User: What surface does this antibody Fv cover on its target, a type III secretion system chaperone from a Parachlamydiaceae bacterium?

Target sequence: MLEKLIENLIPDMELGNTKLASEVPGTYAIPLDDGLTVLISEIPNGISLKCSVAPYPKVHEEIFSTQAMLGNLFGQGTRGATLGLSNDGNTLTLTQIIDYNIDYKEFKELLEDFINAVDFWRDEALNHK

Starting Fv: VH: DVQLQESGPSLVKPSQTLSLTCSVTGDSSRVGFLSWIRKFPGNRLEYMGYVSILGSTDYNPSLKSRISITRDTSKNQYYLDLNSVTTEDTATYYCANTLLGYWGQGTLVTVSA VL: DIVLTQSPATLSVTPGNSVSLSCRASQSVAGMVHWYQQKSHESPRLLIKFAILRASGIPSRFSGSGSGTDFTLSINSVETEDFGMYFCQQLFSYPHTFGGGTKLEIK

The predicted pose of the binder on its target:
């Protein structure tokens, strides 16, 4: 299932010669223009999207963390994705689970929403003062 | 960060096609969701449509039969084509990423015989 | 299409006073409203993201509130540089429509 979705994605993202398969079976690495990578993995309940969005702000981090929690609560900047923190606390992350029972059109729309959320929160994190 | 600049003709005749280009400079690696918006005389804003990083488009239904939004990622350029214009299409046209709040400076297009 | 109704259409204020601008949606848009300022001959400037989040570089006298259908932009102690047009935009469903605007002018 995921393999076919990725095959259809390649021409739409103009990834023709880009190697997408990762060393982990069932996981694909989709490059974004900013040098970021979206990891797309098969999981028992569907498909997982994950991105290491930006370094976590170290200045006024409590204010940024409040904004991130509000972003999760309202869902508008995440639209079903969840902001989080890497295990070492240094990286802002975004993750999402999507239903396995989708066609490519739906997958593409959900991936676009996820990438928009990555862009939004990377901009928020990098511009935080 | 990112700079957006609209270009194209300032005068178009009725029934012709209005064609505009949006050029992205600065931190141009941020290829993304790009929208076209126009501001009519009288300060009304209309969301025209967008093209996404994956090439998907969605158009305002009021324009659906006349509008085309496309992109060329190798040139970091985005294009608006609006067919069969009338004097009611006179407006200032903007390219923007309204999610992030990045806007071009706008270009006034007058439709006049 | 979701219709955003902004009121009042024109708001006259003496600098130093505080104002509130209203944006009402024809159906719930959750918290997915941006507020823009546009001065004469300038592009729109993002003030408030997703109803409540102040954009970078925006003075603290600007604040936003609301959810669902009812949204408010508040400006405490209006300064002369604040005069101009204010628009709300919903980002809940396509097309991402704008309100008709509120003109803030000197009294």
């Amino acid at each position: 299932m995921l393999e076919k979705l990725i095959e259809n994605l390649i021409p739409d993202m103009e990834l023709g010669n880009t190697k997408l398969a990762s060393e982990v079976p069932g996981t694909y690495a989709i490059p974004l223009d900013d040098g970021l990578t979206v990891l797309i993995s098969e999981i028992p309940n569907g498909i997982s999207l994950k991105c290491s969005v930006a370094p976590y702000p170290k200045v006024h981090e409590e204010i940024f963390s409040t904004q991130a929690m509000l972003g999760n609560l309202f869902g508008q900047g995440t639209r079903g994705a969840t902001l989080g923190l890497s295990n070492d606390g240094n990286t802002l992350t975004l993750t999402q689970i999507i239903d396995y029972n989708i066609d490519y059109k739906e997958f593409k729309e959900l991936l676009e929403d996820f990438i928009n959320a990555v862009d939004f929160w990377r901009d928020e994190a990098l511009n935080h003062k | 960060d990112v700079q957006l600049q609209e270009s194209g003709p300032s005068l178009v005749k009725p029934s012709q096609t209005l064609s505009l280009t949006c050029s992205v400079t600065g931190d141009s690696s941020r290829v993304g969701f790009l929208s076209w918006i126009r501001k009519f005389p009288g300060n009304r804003l209309e969301y025209m449509g967008y093209v996404s990083i994956l090439g998907s488009t969605d158009y305002n239904p009021s324009l659906k039969s006349r509008i085309s939004i496309t992109r060329d990622t190798s040139k970091n350029q985005y294009y608006l084509d609006l067919n069969s214009v009338t004097t009611e299409d006179t407006a200032t046209y903007y390219c923007a990423n309204t999610l992030l709040g990045y806007w071009g400076q706008g270009t006034l297009v007058t439709v006049s015989a | 299409d979701i219709v955003l109704t902004q009121s009042p259409a024109t708001l006259s204020v003496t600098p130093g006073n505080s104002v509130s601008l209203s944006c009402r949606a024809s159906q719930s848009v959750a918290g997915m409203v941006h507020w823009y300022q546009q001065k004469s001959h300038e592009s729109p400037r993002l003030l408030i993201k997703f109803a409540i989040l102040r954009a970078s570089g925006i003075p603290s006298r600007f604040s936003g509130s609301g959810s669902g259908t009812d949204f408010t932009l508040s400006i405490n102690s209006v300064e002369t540089e604040d005069f101009g047009m204010y628009f709300c935009q919903q980002l809940f469903s396509y097309p991402h429509t704008f309100g008709g605007g509120t003109k803030l002018e000197i009294k």

Advisor: It covers a largely acidic helical stretch from K108 to E124, nearby L9 and M13, and loops around D34 and Q76 to R79. Antibody residues here are marked heavy or light, and the rest are the target's. Numbering is sequential along each chain, with no antibody scheme applied. All structures, and all gains, losses and ties, are computed rather than measured.

User: With that as the baseline, what about heavy S to D at position 29, L to F at 54 and L to P at 100?

Advisor: This variant is predicted to bind far worse. In the baseline, heavy S29 hydrogen-bonds to D34, heavy L54 nestles among L9, M13, K108, L111 and E112, and heavy L100 rests against F120. The variant has no reliable placement, so its contacts cannot identify a culprit.

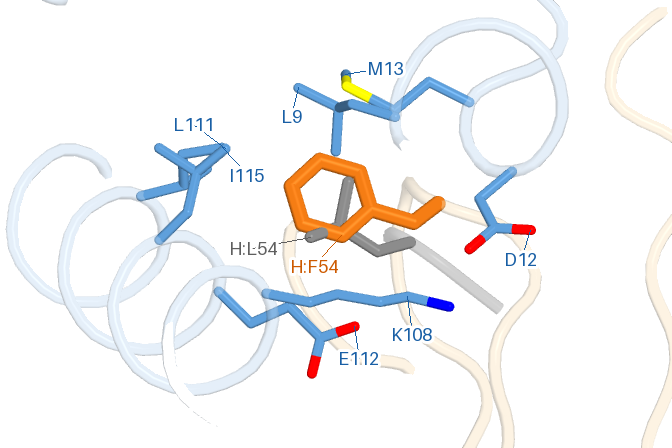
Heavy L to F at position 54 near L9, M13 and L111, with the old side chain gray, the new one orange and target residues blue. Only one of the repeated predictions is pictured each time, with dashes for its possible hydrogen bonds; a bond that most other predictions lack is treated as absent in the text.

User: And heavy L to F at position 54 with light I to F at 52?

Advisor: Predicted affinity is about unchanged. Heavy F54 keeps the leucine's neighbors but loses its backbone hydrogen bond to K108, and heavy S56 loses its bond to E112. Light F52 leans on L70, which isoleucine only grazes, perhaps offsetting those losses. The baseline stays.

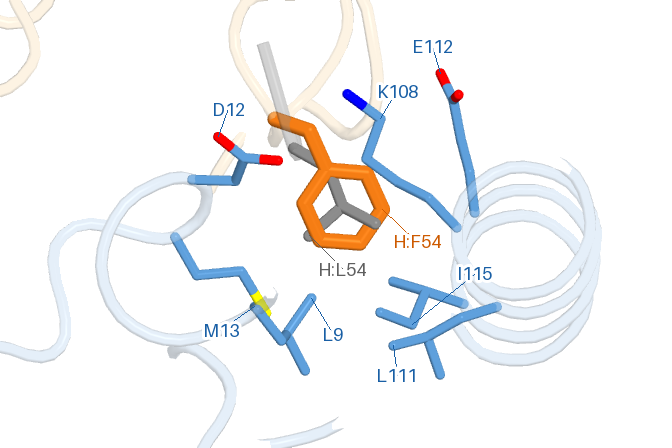
Heavy L to F at position 54, with L9, M13, K108 and E112.

User: What about heavy L to F at position 54 with heavy L to P at 100?

Advisor: The predicted effect is strongly negative, and the binding pose becomes uncertain. Since heavy F54 is tolerated in the previous variant, suspicion falls on proline, which could distort CDR-H3 and disturb the contact with F120. That is an inference, as proline is not tested alone.

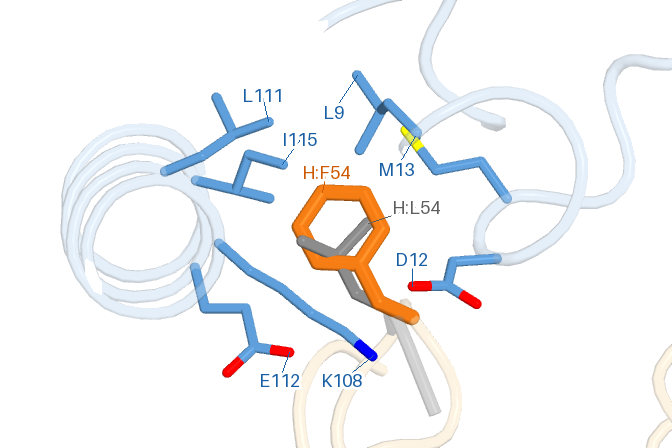
Heavy L to F at position 54 near L9, M13 and L111, with the variant overlaid on the baseline pose.

User: How about light I to D at position 52 and F to L at 92?

Advisor: The pair is expected to reduce affinity sharply. In the baseline, light I52 only brushes L70, and light F92 bonds to R79 through its backbone, which leucine could also do. With no dependable pose for the variant, these contacts leave the drop unexplained.

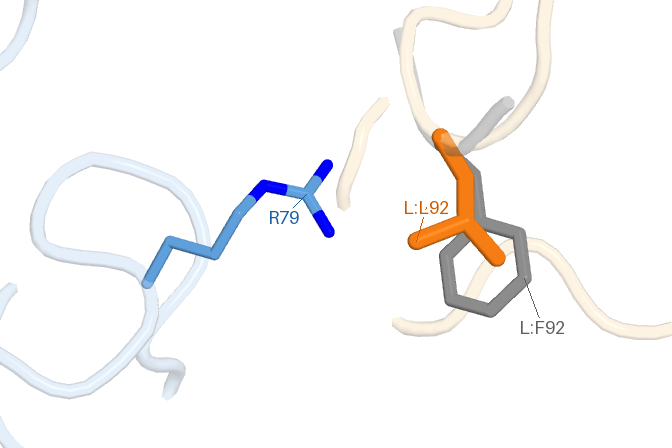
Light F to L at position 92 beside R79, with the variant overlaid on the baseline pose.

User: What of heavy S to N at position 52 plus light G to W at 31?

Advisor: This is a much poorer predicted binder, with no trustworthy pose. Heavy S52 normally hydrogen-bonds to E112, while light G31 lies just within reach of Q76. Asparagine might upset that bond, or tryptophan might crowd the target loop, but the two cannot be separated.

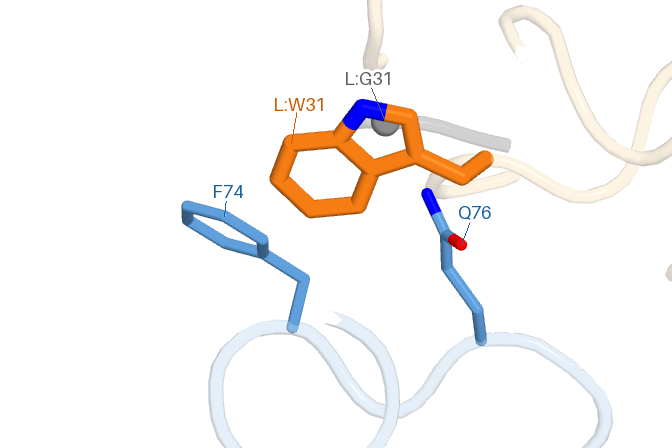
Light G to W at position 31, with F74 and Q76.

User: Suppose we take heavy I to L at position 53, heavy L to F at 100 and light G to M at 31?

Advisor: Together they are expected to hurt badly, and the complex cannot be modelled with confidence. Heavy I53 and heavy L100 contact I115 and F120 in the baseline, and light G31 skims Q76. All the replacements are hydrophobic, so the problem may be shape or bulk.

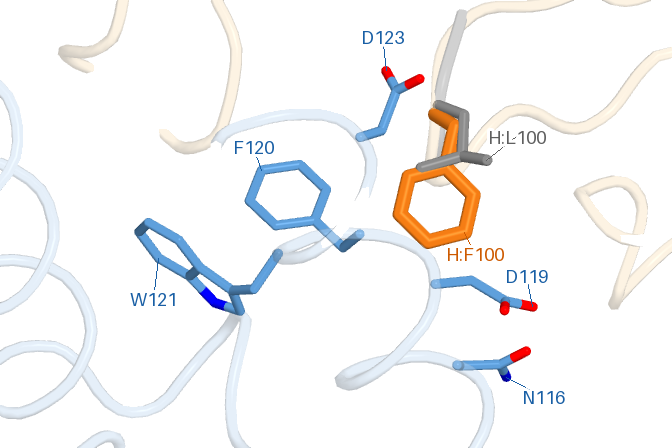
Heavy L to F at position 100 near N116, D119 and F120, with the variant overlaid on the baseline pose.

User: What does heavy F to E at position 33 do alone?

Advisor: It is expected to enhance affinity. The phenylalanine in CDR-H1 merely lies against N116, whereas glutamate hydrogen-bonds to it. Giving that amide a polar partner plausibly explains the gain, even on an acidic surface. This variant becomes the baseline.

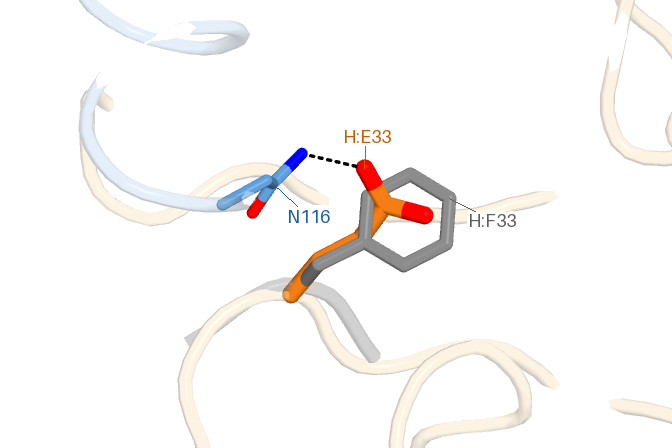
Heavy F to E at position 33, beside N116.

User: And heavy L to F at position 54 by itself?

Advisor: It is predicted to bind worse. The ring adds a contact with I115, but the backbone bond to K108 disappears, and heavy S52 and heavy S56 each lose an interaction with E112. The extra bulk seems to unsettle CDR-H2, so leucine stays.

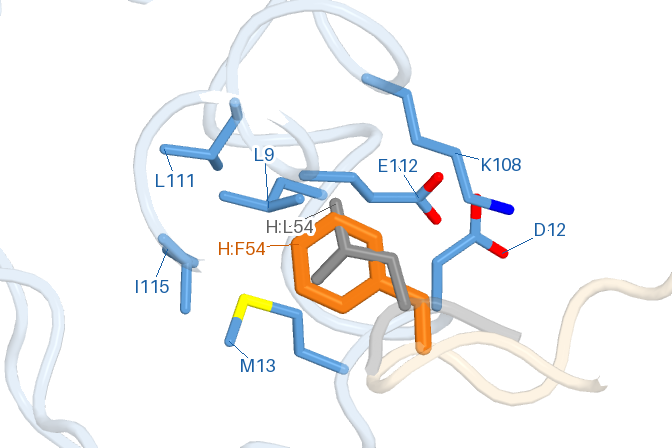
Heavy L to F at position 54, with K108, L111, E112 and I115.

User: What about heavy L to H at position 54, heavy Y to Q at 102 and light L to S at 53?

Advisor: A large reduction in affinity is expected, and no clear pose emerges. The substitutions put polar groups in place of heavy L54, by L9 and M13, and light L53, by Q67, F120 and W121. They also replace heavy Y102, which bonds to D123. Lost hydrophobic contact is a plausible but unisolated cause.

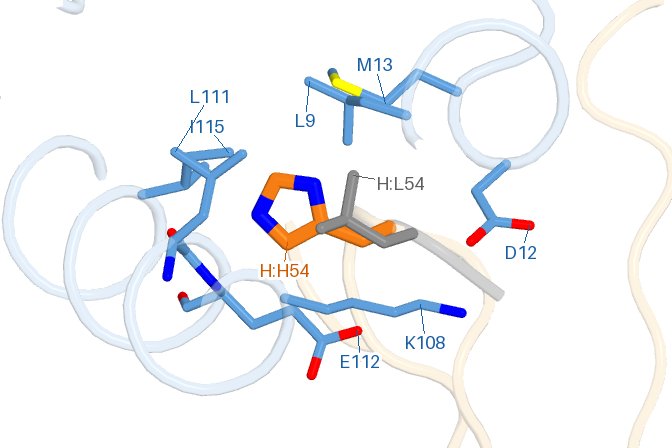
Heavy L to H at position 54 near L9, M13 and L111, with the variant overlaid on the baseline pose.

User: How do heavy E to D at position 33, heavy L to F at 54 and light V to I at 29 fare?

Advisor: The predicted effect is negative. Heavy D33 still bonds to N116 but sits near the like charge of E112. The bonds from heavy position 54 to K108 and heavy S56 to E112 vanish again, although heavy I53 now touches E112. Light position 29 has no stable target contact either way. Phenylalanine already hurts alone, so aspartate's share is unclear.

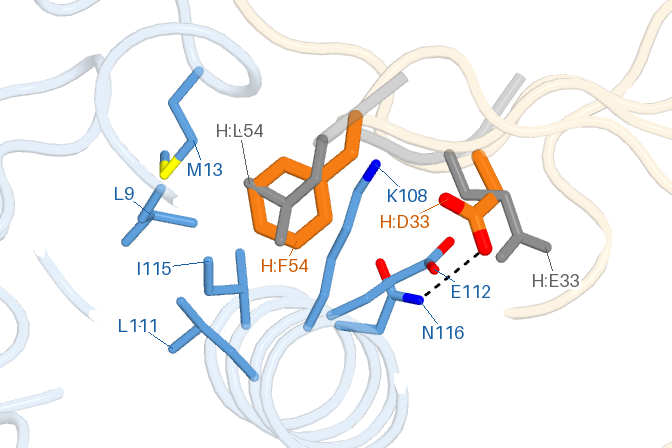
Heavy L to F at position 54 and E to D at 33, with L111, E112 and N116.

User: What about heavy S to T at position 56 with light F to N at 92?

Advisor: The predicted effect is neutral. Threonine keeps a hydroxyl, preserving the bond to E112 and adding one to K108. Light position 92 only grazes R79 with either side chain in this comparison. Neither substitution is carried forward.

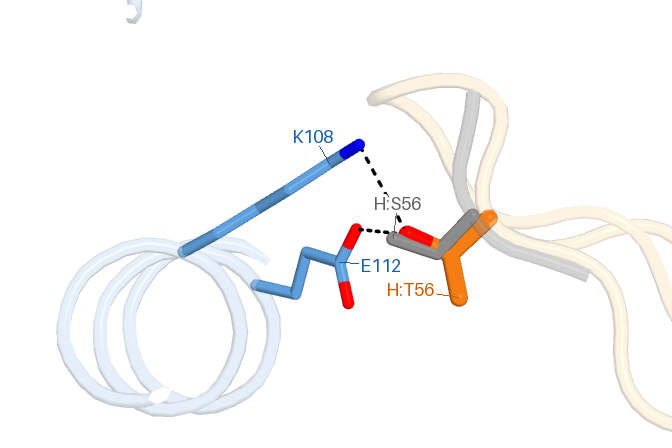
Heavy S to T at position 56, with K108 and E112.

User: And heavy G to S at position 32, with light G to T at 31 and M to Y at 32?

Advisor: This is a better predicted binder. Where glycine scarcely reaches D119, heavy S32 hydrogen-bonds to N116 and D119 and touches I115. Light M32 lies against Q76 and R79, whereas tyrosine bonds to the backbone of G75 and R79. Light T31 only brushes F74 and Q76, and light I52 loses contact with L70. The new hydrogen bonds probably help, though no substitution can be credited alone. All three enter the baseline.

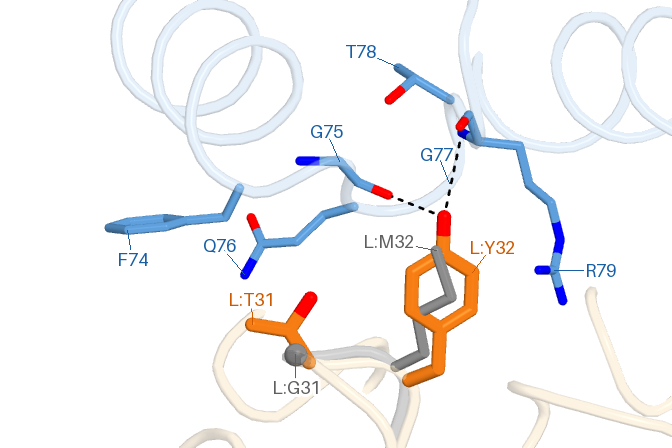
Light M to Y at position 32 and G to T at 31, beside the target segment from F74 to R79.

User: What happens with heavy S to R at position 52 and light L to M at 53?

Advisor: They are expected to help. Serine's hydrogen bond to E112 gives way to arginine's salt bridges with E112 and D113, a natural match for this acidic patch. Flexible light M53 extends leucine's F120 contact to Q76, W121 and E124. Heavy L54 and heavy S56 gain backbone bonds to E112, while heavy S32 loses its backbone bond to D119 and light Y32 its bond to R79. Either substitution could drive the gain, and both join the baseline.

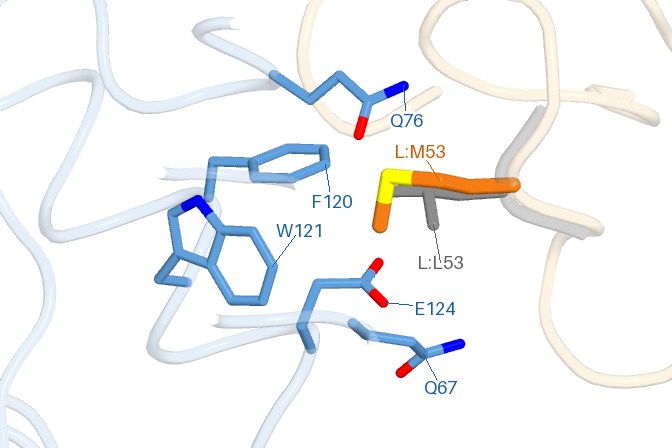
Light L to M at position 53, with Q76, F120, W121 and E124.

User: What about heavy S to R at position 32, heavy I to N at 53 and light F to Y at 50?

Advisor: This variant is predicted to bind worse. Heavy R32 forms salt bridges with D34 and D119, but heavy R30 loses those same partners and turns to D123, suggesting that the arginines compete. Serine's bond to N116 also goes. Heavy N53 adds bonds to N116 and the E112 backbone, and light Y50 keeps phenylalanine's contacts. The baseline is retained.

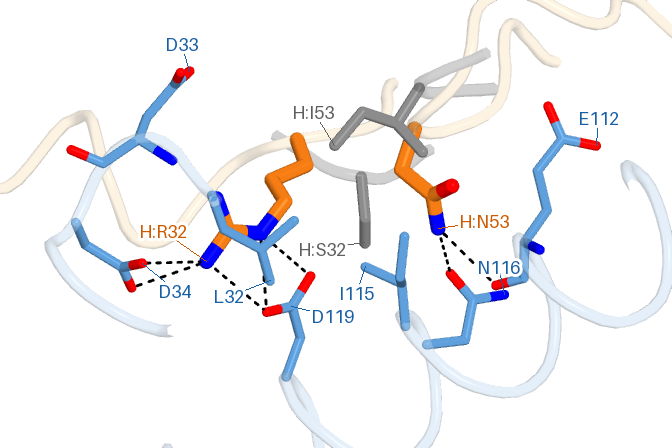
Heavy S to R at position 32 and I to N at 53, with D34, E112, N116 and D119.

User: And heavy Y to N at position 102, with light F to Y at 50 and I to D at 52?

Advisor: Predicted binding stays about level, so the baseline holds. Heavy N102 gives up tyrosine's bond to D123, while light D52 bonds to Q76, which isoleucine hardly reaches. These may cancel. Light Y50 again keeps the contacts with Q76, G77 and F120. Aspartate at light position 52 is thus tolerated here, despite its presence in a much poorer earlier variant.

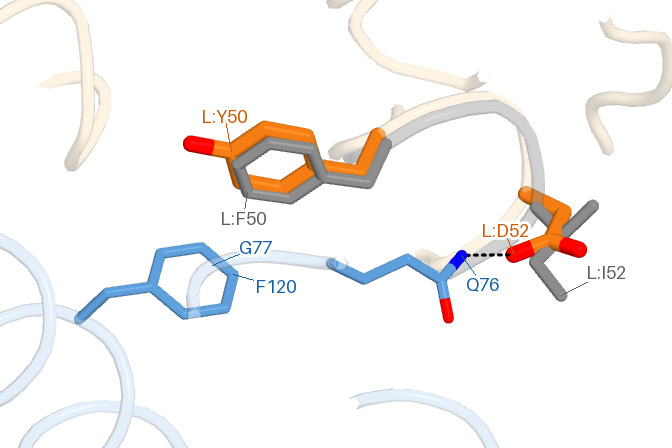
Light F to Y at position 50 and I to D at 52, with Q76, G77 and F120.

User: How does heavy I to H at position 53 fare?

Advisor: It is expected to make little difference. Histidine keeps the I115 contact and adds L32, and heavy S32 engages I115 and D119 more closely. The added contacts bring no clear predicted gain, so isoleucine remains.

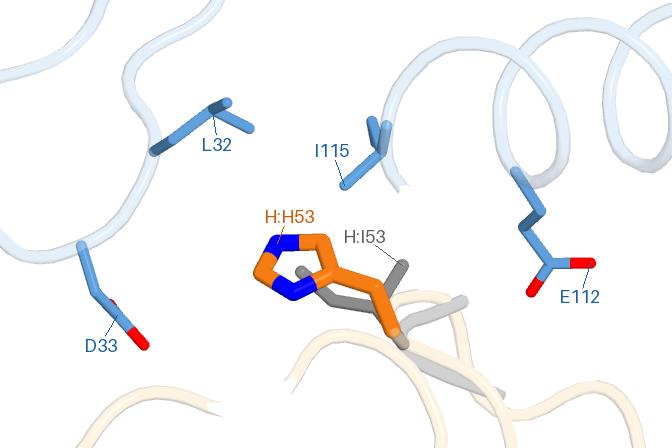
Heavy I to H at position 53, with L32, D33, E112 and I115.

User: What about light F to Y at position 92?

Advisor: Affinity is predicted to be essentially the same. Both residues bond to R79 through their backbone, so the extra hydroxyl appears to add nothing. The baseline is unchanged.

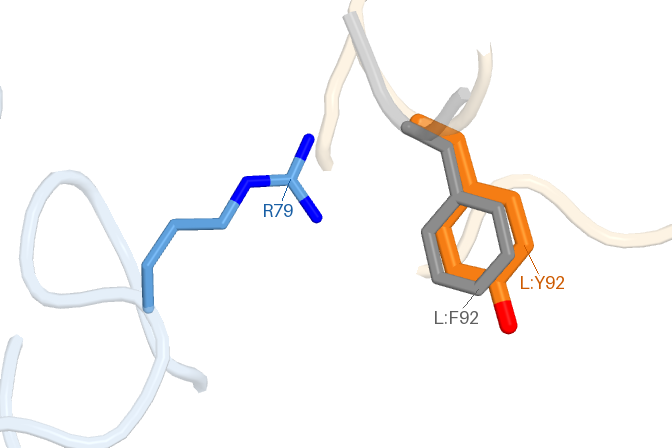
Light F to Y at position 92, beside R79.

User: Which design is best overall?

Advisor: The one carrying heavy S32, E33 and R52 with light T31, Y32 and M53. It is predicted to bind far better than the starting Fv, with a confidently modelled interface.

Final Fv: VH: DVQLQESGPSLVKPSQTLSLTCSVTGDSSRVSELSWIRKFPGNRLEYMGYVRILGSTDYNPSLKSRISITRDTSKNQYYLDLNSVTTEDTATYYCANTLLGYWGQGTLVTVSA VL: DIVLTQSPATLSVTPGNSVSLSCRASQSVATYVHWYQQKSHESPRLLIKFAIMRASGIPSRFSGSGSGTDFTLSINSVETEDFGMYFCQQLFSYPHTFGGGTKLEIK

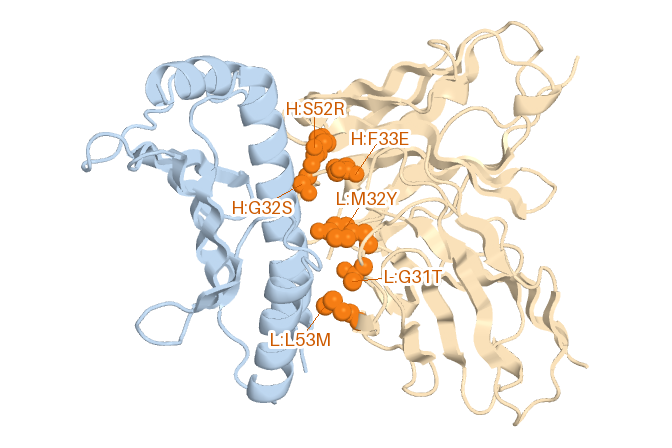
The whole final complex, with the target pale blue, the binder pale orange and side chains that differ from the start as orange spheres.

User: So what does this target want from a binder?

Advisor: The predictions favor polar partners for its polar residues: arginine at heavy 30 for D34 and D119, arginine at heavy 52 for E112 and D113, and a hydroxyl at heavy 56 for E112. Around N116, they favor glutamate at heavy 33, the only gain isolated to one substitution, and a small hydrogen-bonding residue at heavy 32.

Hydrophobic contacts carry much of the rest. Leucine at heavy 54 suits the L9, M13 and L111 patch, while heavy L99 and L100 and light F50 and M53 surround F120. Light Y32 holds the loop at G75 and R79, and light K49 pairs with E124.

The predictions argue against phenylalanine at heavy 54. More tentatively, since these appear only in combinations, they disfavor proline or phenylalanine at heavy 100, bulky residues at light 31, polar replacements at heavy 54 or light 53, and a second arginine competing with heavy R30.